# Antibody side chains against a basic, aromatic face of an IS200-like transposase domain

A surface that mixes exposed aromatic rings with arginines and lysines poses an awkward chemical problem. The rings offer packing, but covering the charges beside them costs hydration that a binder must repay with polar partners. That was the situation on this bacterial transposase IS200-like domain-containing protein.

Target: MPSVRISKELASGIYYLTFTVRNWYYIFDRHNRFQILADSLKYCQKNKGVKIYAYVFMINHLHLIASGYDMIGFVRDFKRHTSKEMQNNIIATELGVLRLFDLGNGKYEFWSRTNMPKMIESEEYIIQKINYVHANPVRRQYVKKPEDWMWSSANPDSDIVIEPLVL

Starting antibody Fv: VH: EVQLVESGGGLVQPGGSLRLSCAASGFPVSGSRIHWVRQAPGKGLEWVASILPTLDIRSYADSVKGRFTISADTSKNTAYLQMNSLRAEDTAVYYCARVGGPDGDGAYFAYWGQGTLVTVSS VL: DIQMTQSPSSLSASVGDRVTITCRASQSIYEGVAWYQQKPGKAPKLLIYSDSNLQSGVPSRFSGSRSGTDFTLTISSLQPEDFATYYCQQSETGLITFGQGTKVEIK

This is the structural model for those sequences.
């Protein structure tokens, strides 16, 4: 049923990823924090072999449809790097919020704990999931149309490189 | 710890007004989406309104549009529900609730206040 | 608006029984459904989010599932503290609706 091309991409691993801020705290929409996420993704595209098929940055989480040769390592490194950059940014711009991420024992936890990346297993599902990702800012009433959200692969001005899917 | 405390309920005549408060502690209101949910005596839950203060996004149930206004004062860490042109069917316990959930995709209410009773009768 | 039709409206059960509560959405939804428990005089308590994920601190006897537009909350072995009213909730399109509720009573 799956085409030979899409079956091979799915077998090598296309993953749906969600990264959520601890306690669902709305934090990304200020102090250039969306750019921290974007810069880290671009770094991972250049240096960790990550291919991005769709993305969206919400105010308290992000979704990513991606592949790569070490997705577990990518998730770990992305979370570690962005957590450090967010901590530094919050210290400099909004110190009073930092305590929401301090566990009281010297540990800082920015991201909620997440399960392993979820592999996408069919052509129908990947298209549905891309549409879901792009529609998320509309469902959350940030914008009226998916293409109007600057921090999305649905926006034609997105500067994150998007890999075409071969069906 | 996250807490939400409602206040401002009471007895009011039809056509009157009340302002409910939802005082938050353990998190800044500016960084959250806050909702009001009501429950008439012996009845089910009804969503009323929501606010996302950082983008000033407000939403209302059709039953209250034009009569109720949700707002937030981030300096007091408090959300408000201004209820005007009150009707007998607005009689309910009013809860404020905070969106929660580990995946961040849905509007799931992990945190609720204790509720405040509004009674609209002559 | 998306309506959530909850059934049954009430049921009587004994401790140890398997209890199933169903909500049907009036149209297809992508967002997961949440389930709440409410005891008299108390605020609702979140049990299940995103169809099947157990909220922290909720006993494993609670489970949720989806089949098409049908959503199910199951209590595998009813306990005395489970006698309460249960609500489902959807949030598709940013508008929120609850089911009408299911009262679970002791037999």
């Amino acid at each position: 049923m799956p085409s030979v091309r899409i079956s091979k991409e799915l077998a090598s691993g296309i993953y749906y990823l969600t990264f959520t801020v601890r306690n669902w705290y709305y934090i990304f929409d200020r102090h250039n924090r969306f750019q921290i996420l974007a810069d880290s993704l671009k770094y991972c595209q250049k240096n960790k072999g990550v291919k991005i098929y769709a993305y969206v940055f919400m105010i308290n989480h992000l979704h990513l449809i991606a592949s790569g040769y070490d997705m577990i390592g990518f998730v770990r490194d992305f979370k570690r790097h962005t957590s450090k950059e967010m901590q530094n940014n919050i210290i400099a711009t909004e110190l009073g919020v930092l305590r929401l991420f301090d566990l009281g024992n010297g540990k800082y936890e920015f991201w909620s704990r997440t399960n392993m990346p979820k592999m996408i297993e069919s052509e129908e599902y990947i298209i549905q999931k891309i549409n879901y990702v792009h529609a998320n800012p509309v469902r959350r009433q940030y914008v009226k149309k998916p293409e109007d959200w600057m921090w999305s692969s649905a926006n034609p001005d997105s500067d994150i490189v998007i890999e075409p899917l071969v069906l | 710890e996250v807490q939400l405390v409602e206040s401002g309920g009471g007895l009011v005549q039809p056509g009157g007004s009340l302002r409910l408060s939802c005082a938050a502690s353990g998190f800044p209101v500016s960084g959250s989406r806050i909702h009001w949910v009501r429950q008439a005596p012996g009845k089910g839950l009804e969503w009323v309104a929501s606010i996302l203060p950082t983008l000033d996004i407000r939403s209302y149930a059709d039953s209250v549009k034009g009569r109720f206004t949700i707002s937030a004062d981030t300096s007091k860490n408090t959300a408000y529900l201004q209820m005007n042109s009150l009707r007998a069917e607005d009689t309910a316990v009013y809860y404020c609730a905070r969106v929660g959930g580990p995946d961040g995709d849905g509007a799931y209410f992990a945190y609720w206040g204790q509720g405040t009773l509004v009674t609209v009768s002559s | 608006d998306i309506q959530m039709t909850q059934s049954p409206s009430s049921l009587s059960a004994s401790v140890g029984d398997r209890v199933t509560i169903t909500c049907r959405a009036s149209q297809s939804i992508y967002e997961g459904v949440a389930w709440y428990q409410q005891k008299p005089g108390k605020a609702p308590k979140l049990l299940i989010y995103s169809d099947s994920n157990l909220q922290s601190g909720v006993p494993s006897r609670f489970s949720g599932s989806r089949s098409g537009t049908d959503f199910t909350l199951t209590i595998s072995s009813l306990q005395p503290e489970d006698f309460a009213t249960y609500y489902c909730q959807q949030s598709e399109t940013g508008l929120i609706t609850f089911g009408q509720g299911t009262k679970v009573e002791i037999k």

Every structure and outcome here was predicted, and no binding measurements were used. Numbering runs sequentially along each chain. Each variant was built on, and compared with, the best design so far, called the incumbent.

## Heavy-chain L52F/G101F

L52F/G101F, in CDR-H2 and CDR-H3, underperformed badly in silico. Heavy-chain L52 had packed against target Y26, and the G101 backbone had hydrogen-bonded to target W24. With both phenylalanines, no reliable pose emerged. Crowding was plausible, but neither change could be singled out.

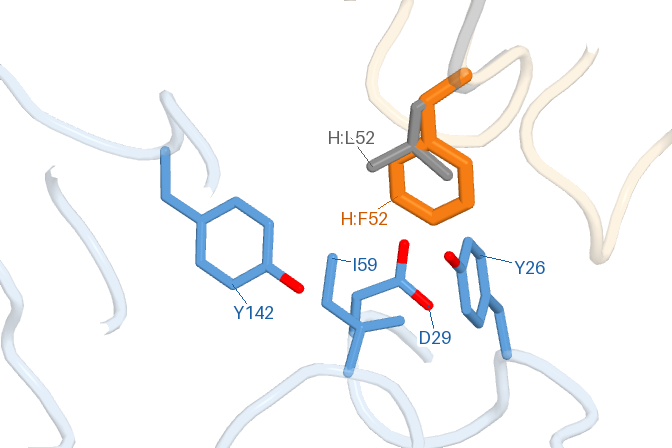
Heavy-chain L52F near target Y26, D29, I59 and Y142, with the old side chain gray, the new one orange and target residues blue. Dashes in these pictures mark polar contacts in a single prediction; a bond that most other predictions lack is treated as absent in the text.

## Heavy-chain G31Y/A107E

G31Y/A107E was predicted to boost binding greatly and became the incumbent. In CDR-H1, the tyrosine kept glycine's backbone hydrogen bond to target Y26, added packing against target Y25, I27, R30 and V97, and hydrogen-bonded to R30 and E94. In CDR-H3, glutamate formed a salt bridge with target R140, where alanine had made no lasting contact. Both apparently exploited unused surface, though their shares were unknown.

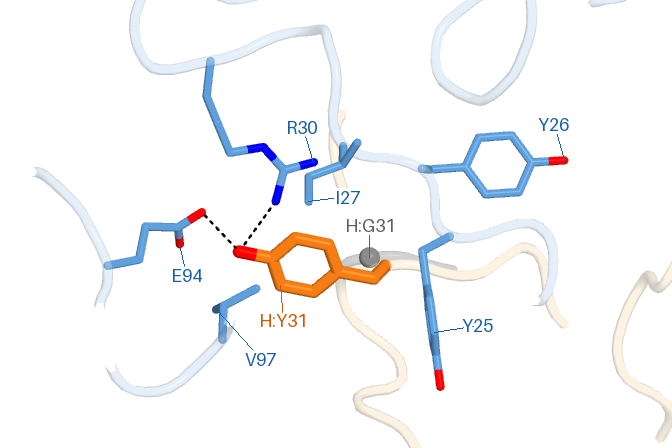
Heavy-chain G31Y with target Y25, Y26, I27, R30, E94 and V97.

## Heavy-chain R33E/L55R/R98K/D105G

R33E/L55R/R98K/D105G was superior by the score and was carried forward. Heavy-chain E33 added a hydrogen bond to target Y26, R55 paired with target D29, and K98 kept the bond to target N23's backbone while packing against Y25.

The glycine surrendered aspartate's salt bridge to target K129 and hydrogen bonds to Y16 and Y132, and the pose shifted. Better charge matching may have outweighed those losses, but no change was tested alone.

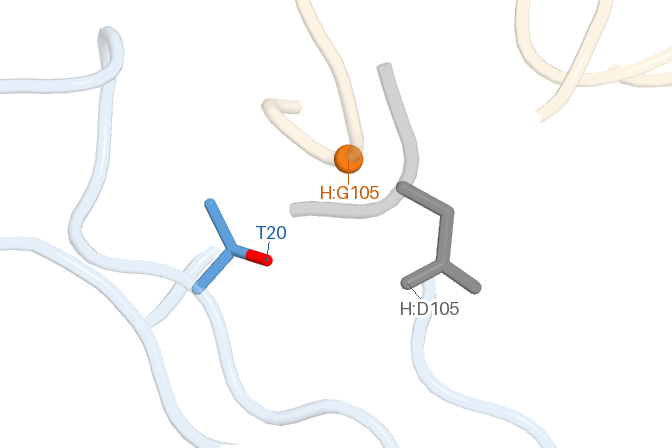
Heavy-chain D105G near target T20, with the old binder laid onto the new pose.

## Light-chain Y30V/E92I

Y30V/E92I left predicted binding essentially unchanged, so the incumbent stayed. In CDR-L1, valine traded tyrosine's contacts with target Q128 and K129 for Y16, while still touching Y132. In CDR-L3, isoleucine lost glutamate's hydrogen bond to target Y132. These polar contacts seemed replaceable.

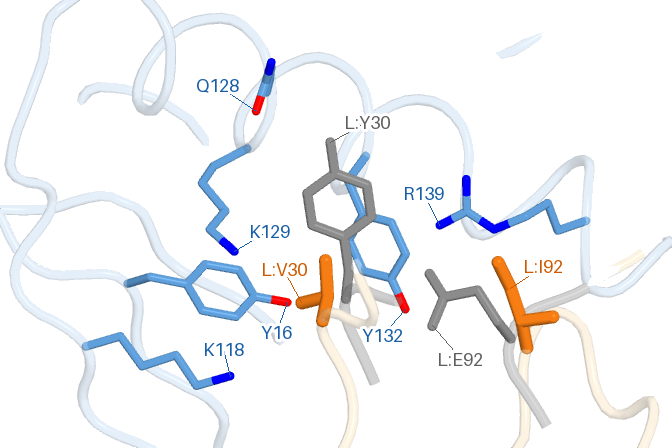
Light-chain Y30V/E92I with target Y16, Q128, K129, Y132 and R139.

## Heavy-chain F27L/G101L/P102I/E107Q

F27L/G101L/P102I/E107Q was far inferior by the score. Heavy-chain L27 scarcely reached target Y25, which phenylalanine had packed against, and Q107 reduced the salt bridge with target R140 to a hydrogen bond. Heavy-chain L101 gained contact with target N23, while I102, like proline, contributed little. Lost ring packing and charge pairing were plausible causes.

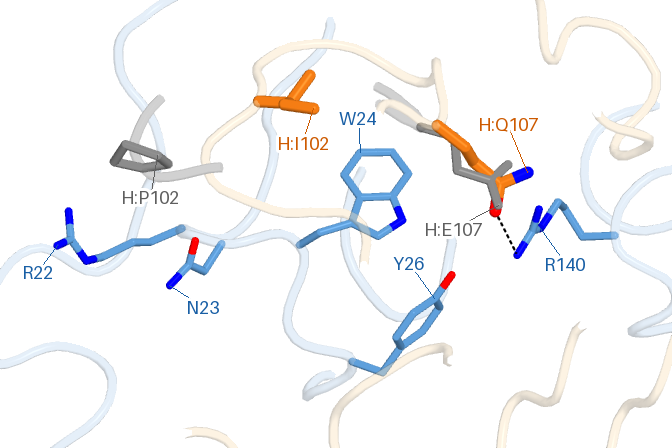
Heavy-chain E107Q and P102I with target R22, N23, W24, Y26 and R140.

## Heavy-chain P28Y and light-chain Y49Q

P28Y/Y49Q was predicted to diminish binding. The new CDR-H1 tyrosine packed against target L100 as proline had, while the light-chain framework glutamine lost contact with target T114. The contacts offered no clear explanation, though proline may have helped shape its loop.

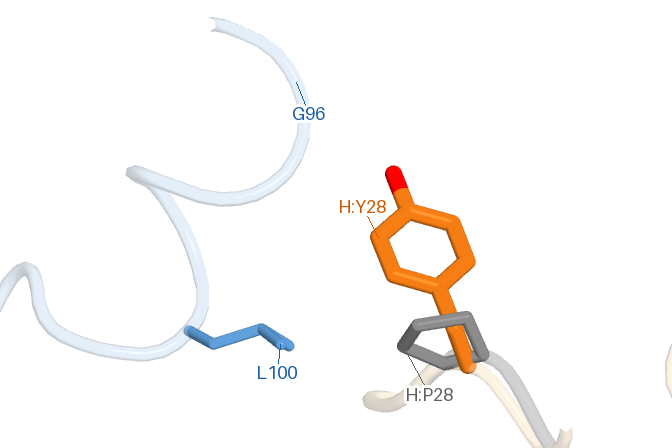
Heavy-chain P28Y beside target G96 and L100.

## Heavy-chain P28T and light-chain Y30E

P28T/Y30E underperformed in silico. Threonine only grazed target L100. The light-chain glutamate kept contact with target Q128 and Y132 and formed a salt bridge with K129. An exposed ion pair often earns little, and this one may not have offset losing the proline and tyrosine rings.

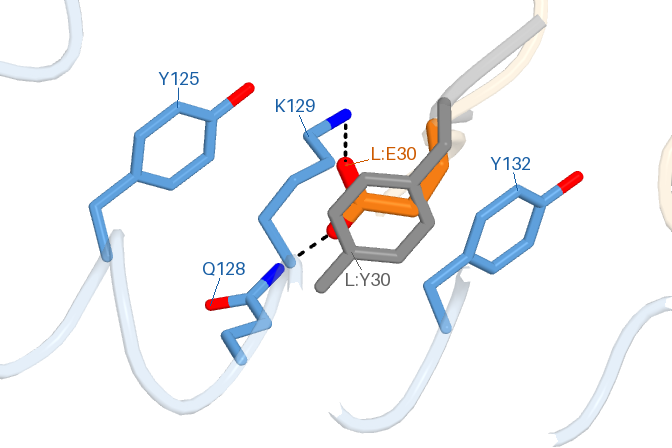
Light-chain Y30E with target Y125, Q128, K129 and Y132.

## Heavy-chain Y31F and light-chain E92D

With Y31F/E92D, the score hardly moved and the incumbent remained. Phenylalanine lost the hydrogen bond to target E94 but retained the backbone bond to Y26 and packing against R30 and V97, adding L100. The ring therefore seemed more important than the hydroxyl. The shorter light-chain aspartate barely reached target Y132.

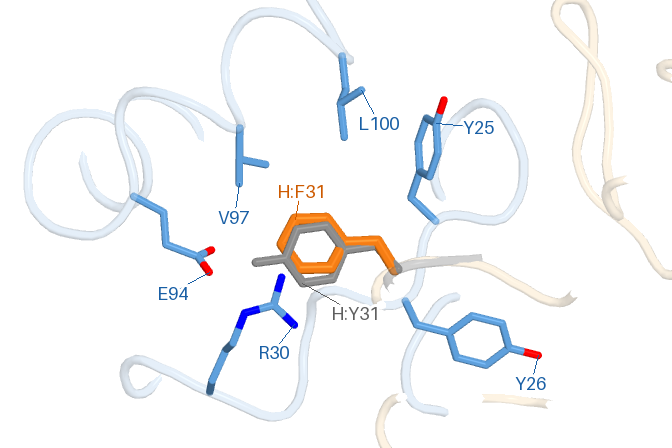
Heavy-chain Y31F with target Y25, Y26, R30, E94, V97 and L100.

## Heavy-chain V99A and light-chain Y49S

V99A/Y49S outperformed the incumbent in silico and replaced it. The CDR-H3 alanine still packed against target W24, and heavy-chain E33 gained packing and a hydrogen bond there. Trimming valine may have let that ring settle closer. Serine lost contact with target T114, as glutamine had earlier, so that contact appeared dispensable.

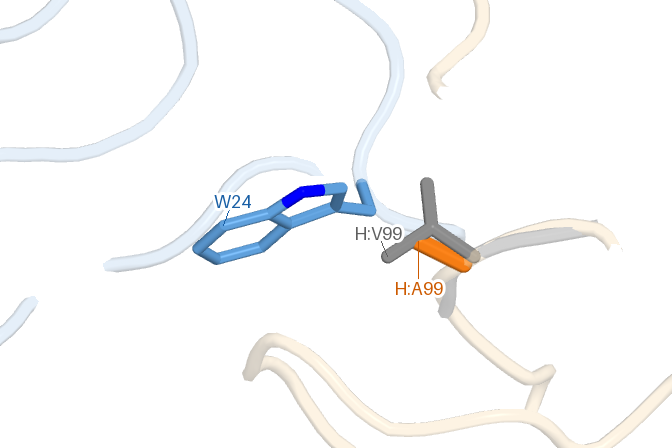
Heavy-chain V99A beside target W24.

## Heavy-chain R58S/G105Q

R58S/G105Q tied by the score and was not kept. The CDR-H2 serine lost the backbone hydrogen bond to target Q141. Glutamine exchanged glycine's backbone bond to target S112 for hydrogen bonds to T20 and T114 and packing against T18. A busier interface brought no net gain.

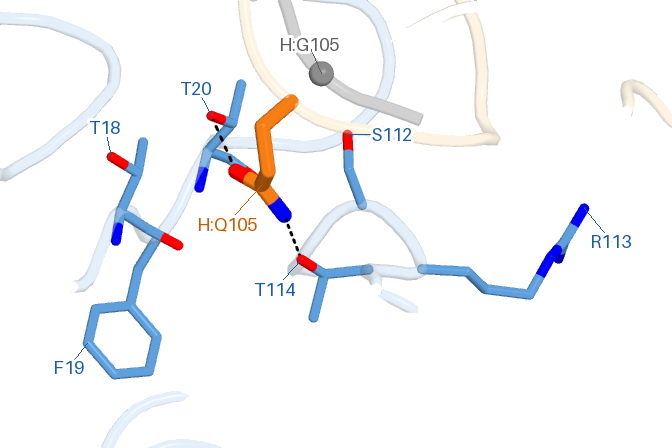
Heavy-chain G105Q with target T18, T20, S112 and T114.

## Heavy-chain S32A/G101M

S32A/G101M made no appreciable difference to predicted binding and was set aside. Heavy-chain position 32 stayed marginal, and methionine lost glycine's backbone bond to target N23. Heavy-chain E33 and R55 lost their links to target W24 and D29, respectively, while Y31 packed more widely. Glycine was thus not essential at heavy-chain 101.

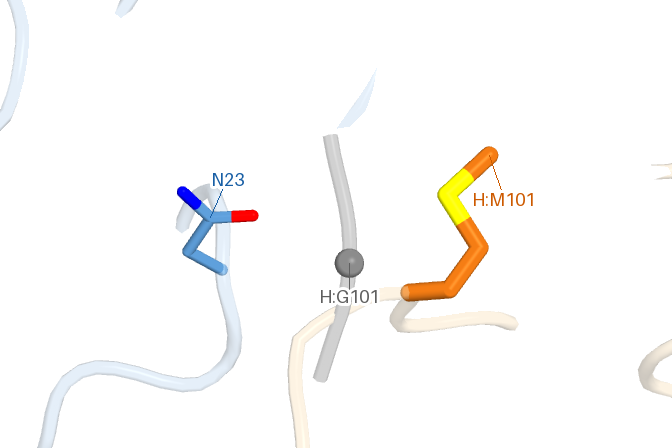
Heavy-chain G101M near target N23.

## Heavy-chain P28A/L52F

P28A/L52F was predicted to diminish binding sharply. Alanine lost target L100, while phenylalanine kept target Y26 and reached I59. Heavy-chain G105 also lost its bond to target S112. Both variants containing L52F had fared very poorly, hinting that the ring disturbed the fit, although it never appeared alone.

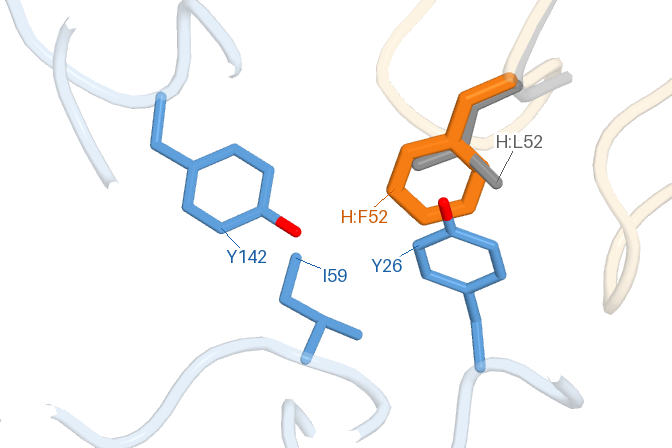
Heavy-chain L52F with target Y26, I59 and Y142.

## Heavy-chain R58Y/G105S

R58Y/G105S performed on a par with the incumbent in silico, without displacing it. Tyrosine preserved the backbone bond to target Q141, which needed no arginine side chain. Serine packed against target T20, and heavy-chain G104 took over the bond to target S112, suggesting an adaptable loop.

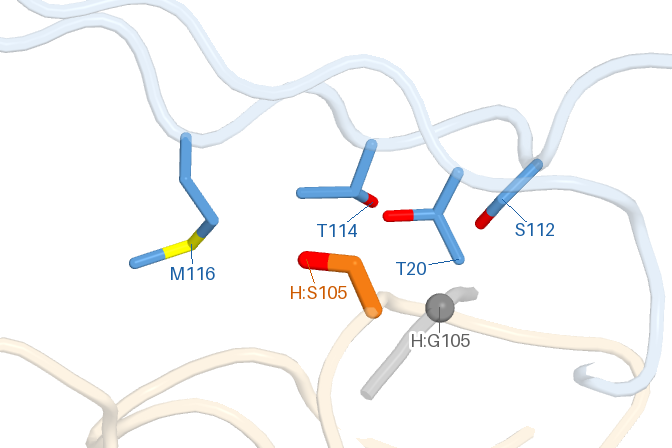
Heavy-chain G105S with target T20, S112, T114 and M116.

## Heavy-chain Y31D/G100R/D103N/Y111R

Y31D/G100R/D103N/Y111R fell far behind by the score. No trustworthy pose was obtained. The changes removed the ring lying against target R30 and V97 and the tyrosine bonded to target N23, whereas heavy-chain G100 and D103 had made only glancing contact. Adding positive charge near a basic surface may have compounded the loss.

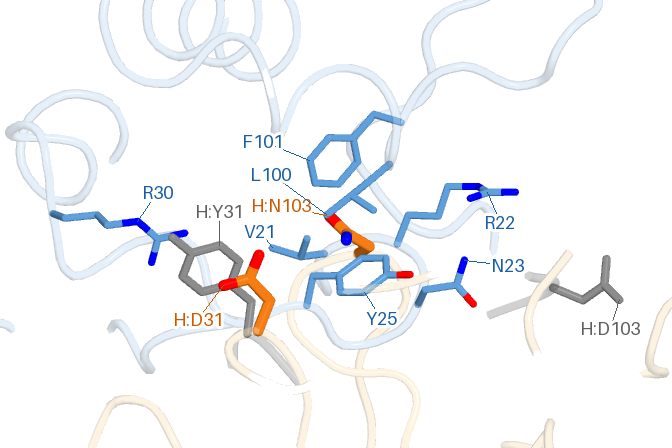
Heavy-chain Y31D and D103N laid onto the earlier design's pose, with target R22, N23, Y25, R30 and L100.

## Light-chain E31R/S52T

E31R/S52T was inferior by the score. In CDR-L1, arginine kept glutamate's contacts with target Y132 and bonded to N136, but sat close to positively charged R139. The pose shifted, and heavy-chain contacts with target W24 and Y25 were lost. Neither residue at light-chain 52 made lasting contact, so repulsion was the likelier cause.

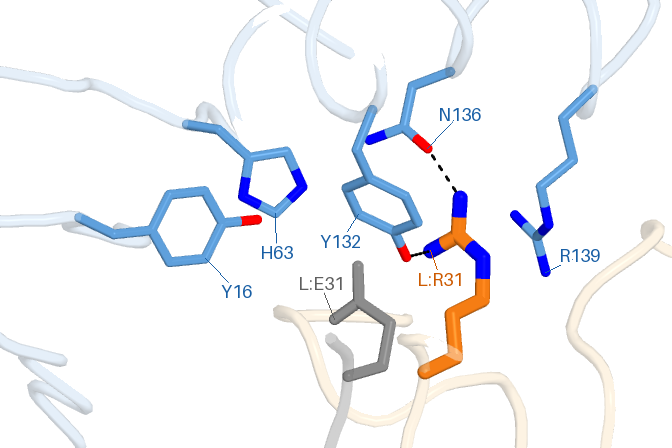
Light-chain E31R with target Y16, H63, Y132, N136 and R139.

## Heavy-chain P28M/G106W and light-chain T93W/G94W

P28M/G106W/T93W/G94W underperformed by a wide margin in silico. Methionine kept target L100. The tryptophans replaced glancing contacts with packing, against target T18 and H63 from CDR-H3 and R139 and R140 from CDR-L3. However, heavy-chain G101 and G105 lost their backbone bonds to target N23 and S112, suggesting that bulk distorted the loop.

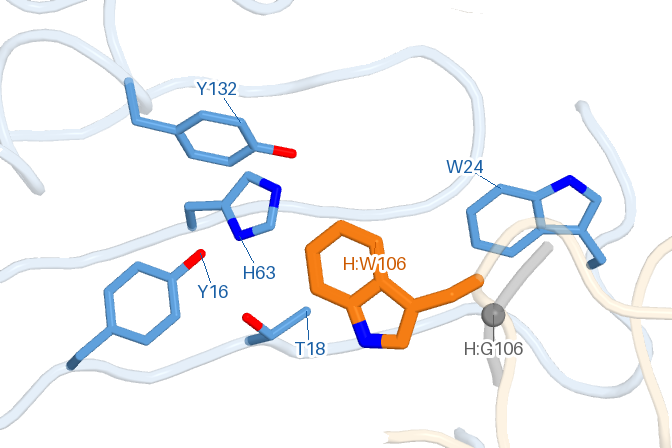
Heavy-chain G106W with target Y16, T18, W24, H63 and Y132.

## What this target wants from a binder

The best design carried heavy-chain G31Y/R33E/L55R/R98K/V99A/D105G/A107E and light-chain Y49S. It was far superior to the start by the score, with a confidently predicted interface.

Final design: VH: EVQLVESGGGLVQPGGSLRLSCAASGFPVSYSEIHWVRQAPGKGLEWVASILPTRDIRSYADSVKGRFTISADTSKNTAYLQMNSLRAEDTAVYYCAKAGGPDGGGEYFAYWGQGTLVTVSS VL: DIQMTQSPSSLSASVGDRVTITCRASQSIYEGVAWYQQKPGKAPKLLISSDSNLQSGVPSRFSGSRSGTDFTLTISSLQPEDFATYYCQQSETGLITFGQGTKVEIK

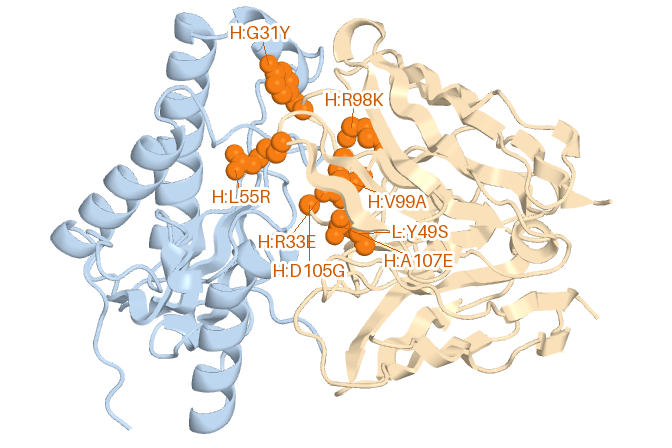
The final complex, with the target pale blue, the binder pale orange and side chains differing from the start as orange spheres.

The predictions favored a heavy-chain grip on target N23 through Y26, although grouped changes left individual credit uncertain. That meant an aromatic ring at heavy-chain 31 against target R30 and V97, phenylalanine at 27 on target Y25, proline at 28 on target L100, leucine at 52 on target Y26, and a small residue at 99 beside target W24.

Around this core, they favored complementary polar groups: heavy-chain E107 for target R140, R55 for target D29, E33 for target W24 and Y26, and K98 and Y111 for target N23. The light chain covered target Y132 with more latitude, and heavy-chain 58 and 105 tolerated several side chains.

They disfavored variants that replaced heavy-chain P28, put phenylalanine at heavy-chain 52, placed positive charge beside target R139, or loaded CDR-H3 and CDR-L3 with tryptophans.